Fitting a minibinder to a DNA-packaging protein

One lysine on the target, a DNA-packaging protein from Eubacteriales (possibly a single domain of it), showed both sides of its character. It hydrogen-bonded to a serine of the starting 83-residue minibinder while packing against that binder's hydrophobic side chains. All structures and binding outcomes here are computational predictions, and none comes from an assay.

Target sequence: MIEQIKLSMRISHDKLDNDIDANINACLCDLSRVGVATAGKENDPLIVKSAEFYCKWQYNYDGSADRYERAYVALRDSLSLCGDYNAK

Starting binder: SPEELKREAEIFERNARRVLKILLEEAENEPDPDLRDEAYESLREVAEELRALLEKAEDAVAPSGSADSQSYLELRILQDFEQ

Co-folded model of the target and the binder:
């Protein structure tokens, strides 16, 4: 997961890895807060995309934090409505 | 309740469209052609996943009408992607 997020943000070094990892964990906690099951889904394309949006939001990627916040919230809320992501 | 499931599917579709619009804008604004190609592939993958989830949600609400909703979302995404 972190390698895909670093690629999407054009980060080629490891100096931010601990901070990015903390933001990934914050994202997974927020997803869990709204009922999205994340355990074992670290390679799920929609969970990975959620974390990408979340990190781009937190780091104001390209000066577009507002856009990435909206993208994150929309994807998070979509996943919260899916039975596949809210285990039985 | 069938009414609650219908409302949830409509909210899902609205939110899914917003996500796909933002991904399309990201790809269209990427100046590096190799990264732009990767952004379009990511868009296609996400669109396929969201379409499959929307199809399941609409089948739960109205199995007889699900094909029209699936076609609409897929056509709108493919039309935007091809531009």
């Amino acid at each position: 997961m972190i390698e895909q997020i670093k690629l999407s943000m054009r980060i080629s070094h490891d100096k931010l890895d601990n901070d990015i990892d903390a933001n990934i964990n914050a994202c997974l906690c927020d997803l869990s807060r709204v009922g999205v099951a994340t355990a074992g889904k670290e390679n799920d394309p929609l969970i990975v995309k959620s974390a990408e949006f979340y990190c781009k939001w937190q780091y104001n990627y390209d000066g577009s934090a507002d856009r990435y916040e909206r993208a994150y919230v929309a994807l998070r809320d979509s996943l919260s409505l899916c039975g596949d992501y809210n285990a039985k | 309740s069938p009414e609650e499931l219908k409302r949830e599917a409509e909210i899902f579709e609205r939110n899914a469209r917003r996500v796909l619009k933002i991904l399309l804008e990201e790809a269209e604004n990427e100046p590096d052609p190799d990264l732009r190609d990767e952004a379009y592939e990511s868009l296609r993958e996400v669109a396929e996943e969201l379409r499959a989830l929307l199809e399941k949600a609409e089948d739960a609400v109205a199995p007889s009408g699900s094909a029209d909703s699936q076609s609409y979302l897929e056509l709108r995404i493919l039309q935007d992607f091809e531009q």

That lysine, K49, met both of the binder's first two helices. A script made each variant from the best design so far, the parent sequence.

Introduced into the parent sequence, I11V and S42N produced a predicted loss in binding. V11 still touched target L81, and N42 kept the hydrogen bond to target K49. Elsewhere, binder L35 and V46 lost their packing against target R10 and K49, respectively, suggesting that the second helix had shifted.

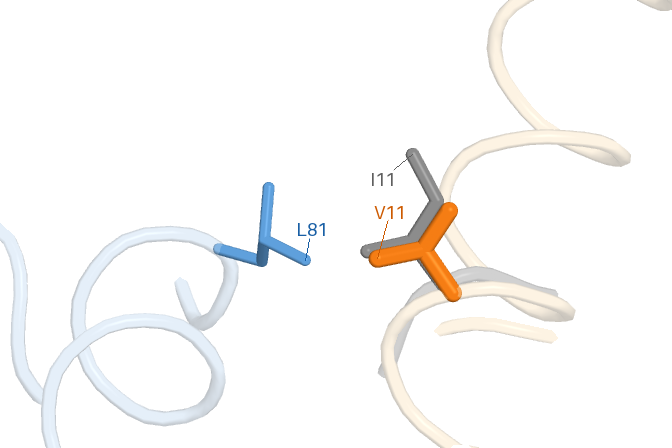
I11V beside target L81, with the old side chain gray, the new one orange and the target blue. These views use one predicted model apiece and draw its polar contacts as dashes; the description keeps to bonds found in a majority of the models.

N15F with L50F was flagged for a large predicted affinity loss. N15 had rested on target A74, and L50 on target L46. The rings may have been too bulky, but the variant could not be placed reliably on the target.

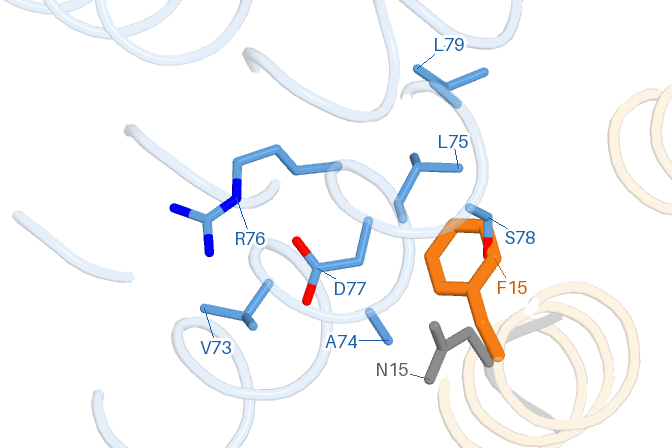
N15F laid onto the earlier design's pose, near target A74, D77 and S78.

Introducing L23V, E49D and L53I sharply decreased predicted affinity. L23 had contacted target K49 and F53, E49 had met target P45 and L46, and L53 had reached target C82, D84 and Y85. No dependable complex emerged; shorter or differently branched side chains may have loosened these patches.

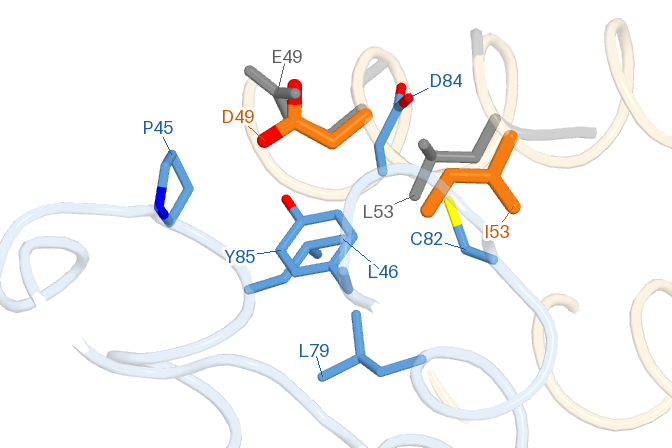
L53I and E49D with target P45, L46, C82, D84 and Y85.

In the parent sequence, A16K, E25D and V46E produced a large computed loss in binding. A16 had grazed target S78, E25 had formed a salt bridge with target R67, and V46 had lain against target L46 and K49. The new contacts were uncertain, though burying charge at position 46 could have been costly.

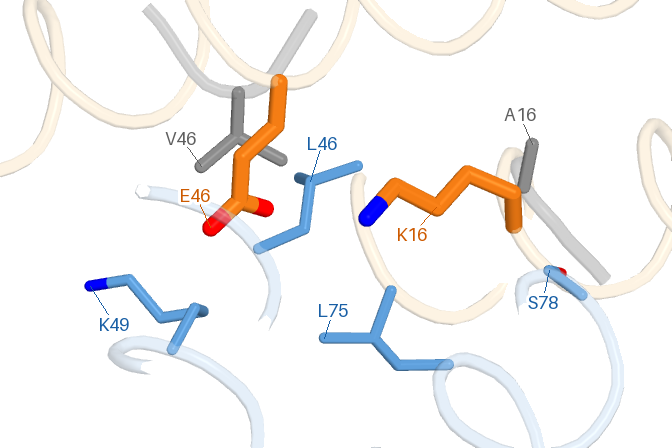
V46E and A16K laid onto the earlier design's pose, near target L46, K49, L75 and S78.

The prediction flagged S42Y, L50F and L53V for a steep affinity loss. The original residues had hydrogen-bonded to target K49 and covered target L46 and the patch around C82. With no credible placement to inspect, crowding by the new rings was only a guess.

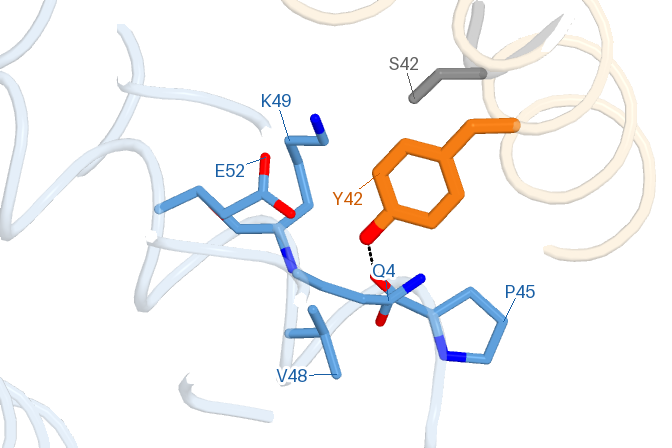
S42Y among target P45, V48, K49 and E52.

Introducing S42T, E45T and L75A greatly lowered expected affinity. S42 had bonded to target K49 and E45 had leaned on target P45, while binder L75, in the third helix, had no lasting partner on the target. The binding mode became uncertain, and the contacts did not reveal why.

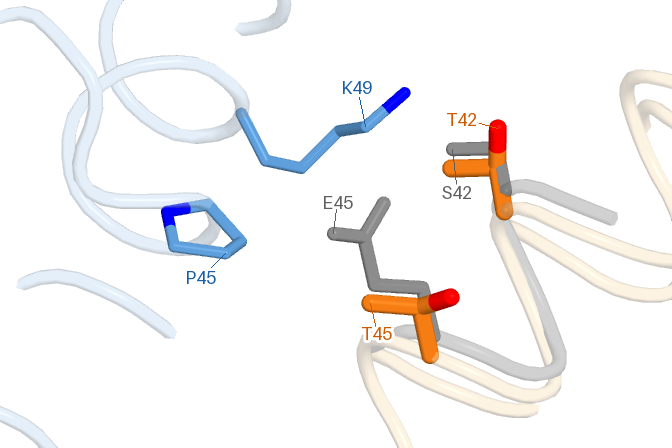
E45T and S42T beside target P45 and K49.

Added to the parent sequence, F12S and V46G produced a large drop in modelled binding. F12 had covered target S78 and C82, and V46 had met target L46 and K49. Both changes removed hydrophobic surface, and glycine tends to destabilize helices, which may explain why no convincing complex was found.

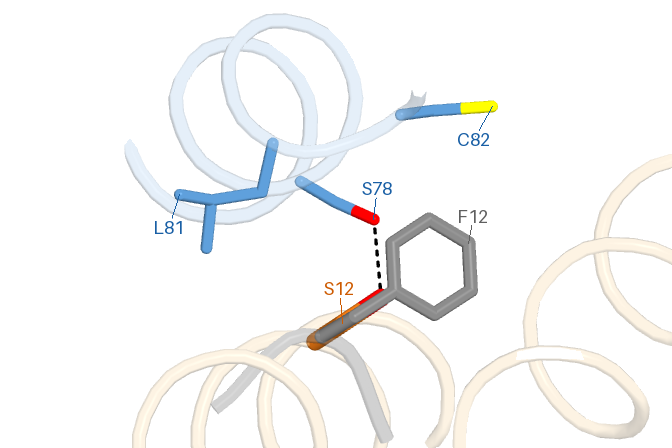
F12S facing target S78, L81 and C82.

E26D with E30V drew a flag for much lower predicted affinity. E26 had made a salt bridge with target K56 and a hydrogen bond to target Y68, while E30, in a loop, had paired with target R10. The new arrangement was unresolved, but aspartate has less reach and valine cannot form a salt bridge.

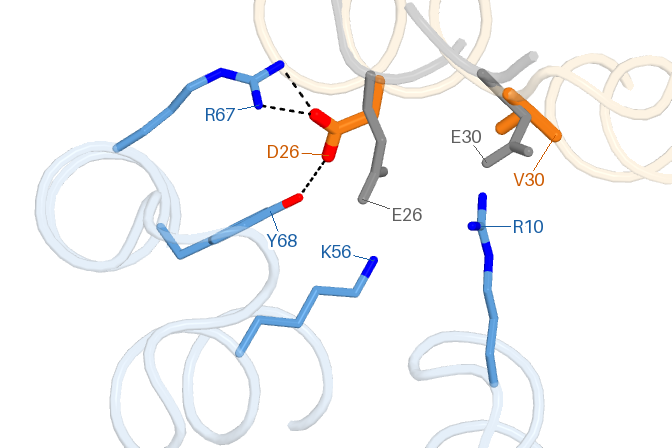
E26D and E30V with target R10, K56 and Y68.

Introducing R18K, E30L and L35N strongly decreased computed affinity. R18 had touched target A74, while E30 and L35 had both engaged target R10. This variant also lacked a reliable placement. Losing the acid at position 30 was again a suspect, though never an isolated one.

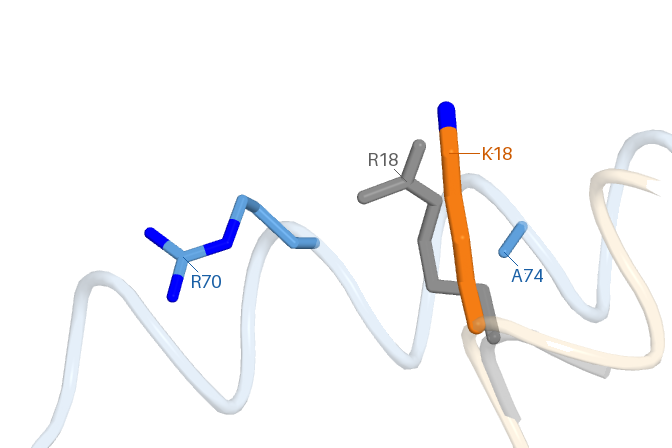
R18K near target R70 and A74.

Introduced into the still unchanged parent sequence, N15L, R18Q and V46I produced a predicted gain in binding and were kept. Where N15 had touched only target A74, L15 also reached D77 and S78. I46 added target P45 to its contacts with L46 and K49, while Q18 drew back from target A74. Modestly enlarged hydrophobic surfaces plausibly fitted the site better.

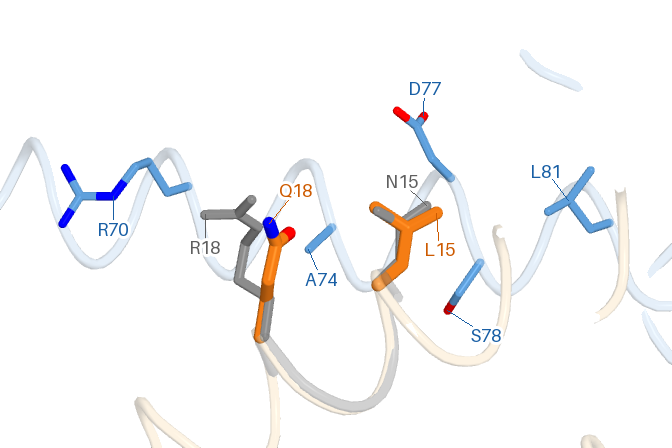
N15L and R18Q with target A74, D77 and S78.

I11R with N29E was flagged for a predicted affinity gain, and both were carried forward. R11 retained the packing against target L81 and added a salt bridge to target D77, a pairing that suits arginine's long stem and charged tip. E29 paired with target R67, where N29 had made no lasting contact. Binder Q18 also settled against target A74.

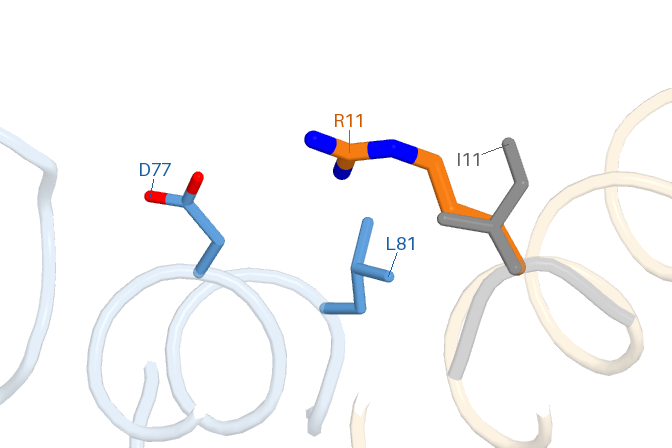
I11R beside target D77 and L81.

Introducing E38R and A47Q left predicted affinity about the same, so the parent sequence stayed. Neither position in the second helix had held a steady target contact. R38 now touched target L7, apparently to little effect, and Q47 remained unengaged.

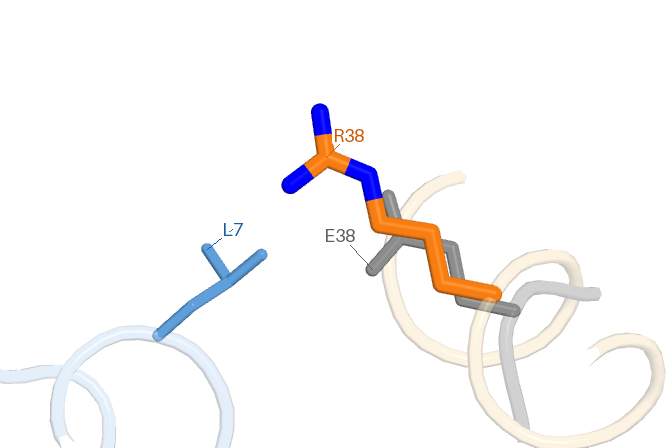
E38R next to target L7.

Placed in the parent sequence, E25Y and E26Y produced a large loss in predicted binding. E25 only brushed target R67 by this stage, but E26 still held target K56 and Y68. The tyrosines could not be located with confidence; losing E26's salt bridge seemed the likelier cause.

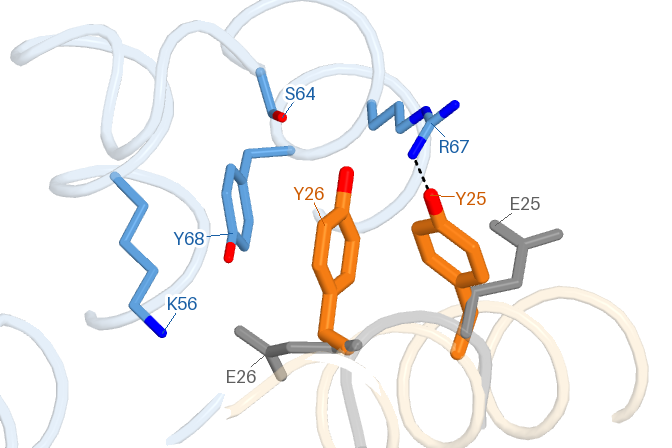
E26Y and E25Y near target K56, R67 and Y68.

The flag on L15M and L23Q was a large predicted affinity loss. M15 kept target A74 and S78 but lost D77, and Q23 kept target K49 but lost F53, whose ring probably preferred leucine to a polar amide. Binder R11's salt bridge to target D77 and binder L53's contact with target D84 also disappeared.

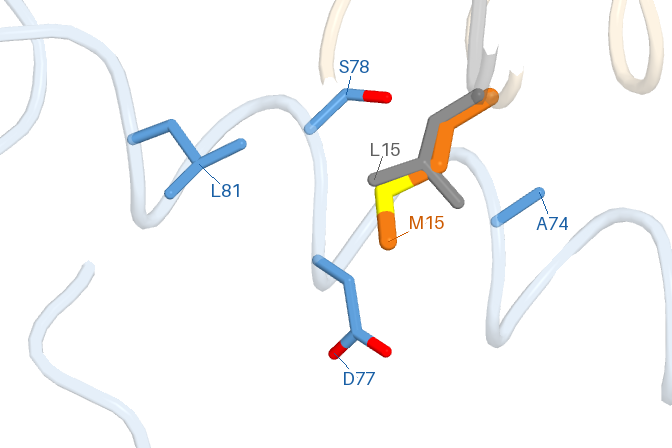
L15M with target A74, D77 and S78.

Introducing E8K, L35R and E38R increased modelled affinity, and all three joined the parent sequence. L35 had only skimmed target R10, whereas R35 packed against it and hydrogen-bonded to the backbone of target L7 and S8. Those bonds may have outweighed the like charges now close together, binder R35 with target R10 and binder E26 with target E52. K8 touched target L81 less than E8 had, and R38 found no steady partner.

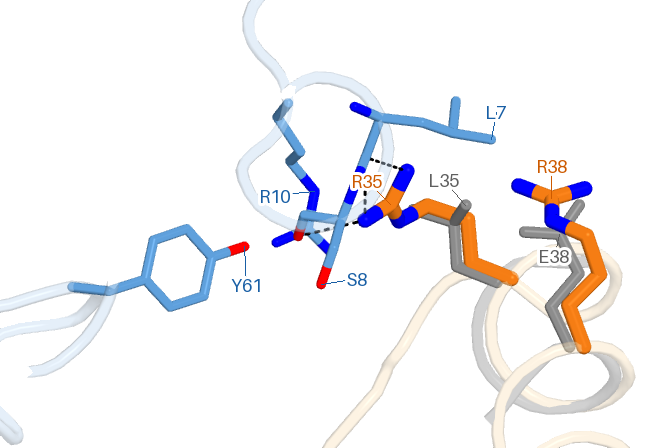
L35R and E38R near target L7, S8 and R10.

Introduced into the parent sequence, E3A, Y40R and A57M produced a computed gain in binding and were retained. None of the old residues had steadily contacted the target, and afterward only M57 grazed it, at L81 and C82. These contacts did not explain the gain.

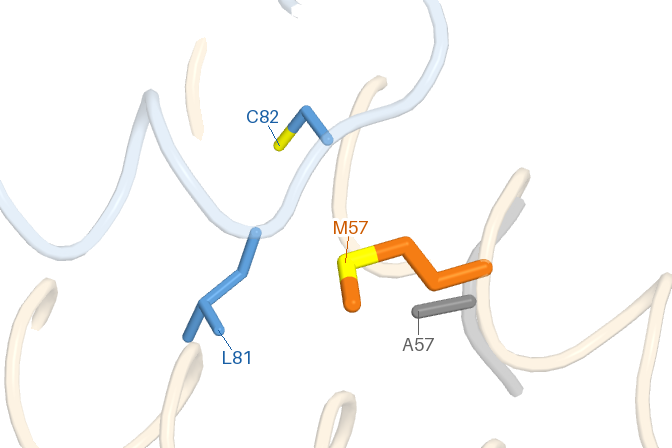
A57M beside target L81 and C82.

P2A, I22V and E49A were flagged as making little difference to predicted affinity and were not kept. V22 held target R67 and A71 while trading R70 for Y68. A49 kept target L46 but lost P45, and binder position 2 stayed out of the interface.

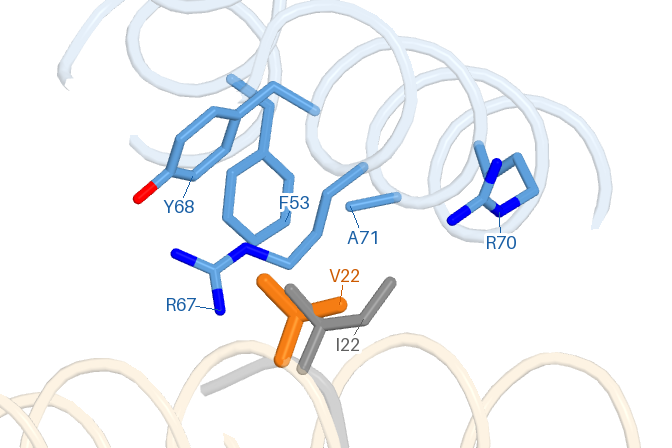
I22V among target R67, Y68, R70 and A71.

The best design therefore carried E3A, E8K, I11R, N15L, R18Q, N29E, L35R, E38R, Y40R, V46I and A57M. Its predicted binding was far better than that of the starting binder, and its interface was modelled with confidence.

Final binder: SPAELKRKAERFERLARQVLKILLEEAEEEPDPDRRDRARESLREIAEELRALLEKMEDAVAPSGSADSQSYLELRILQDFEQ

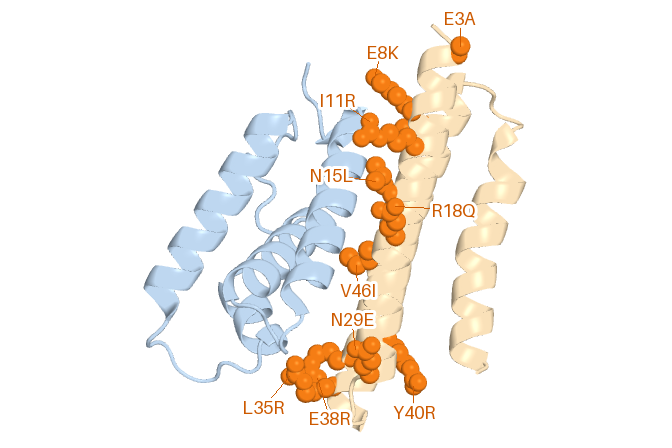
The whole final complex, with the target pale blue, the binder pale orange and side chains that differ from the start as orange spheres.

For this target, the predictions favored a hydrophobic face spread across two binder helices. On the first, F12 covered target S78 and C82, L15 spanned target A74, D77 and S78, and V19 and L23 met target F53. On the second, I46 and L50 lay against target L46, and L53 against target C82, D84 and Y85. Apart from F12, these were medium-sized aliphatic side chains. Binder positions 22 and 49 tolerated smaller ones.

Around that face, the predictions favored matched polar groups: binder glutamates at 26 for target K56 and Y68, at 25 and 29 for target R67, and at 30 for target R10, with serine at 42 for target K49 and lysine at 56 for target D84. Arginine suited position 35, near the target backbone, and position 11, over target L81, although its bridge to target D77 was absent from the final model.

The predictions disfavored variants with aromatic rings at binder positions 15, 42 or 50, polar residues at 12 or 23, glutamate or glycine at 46, or replacements for E26, E30, S42 or L53. Because those changes always came in combination, each is a caution rather than an isolated cause.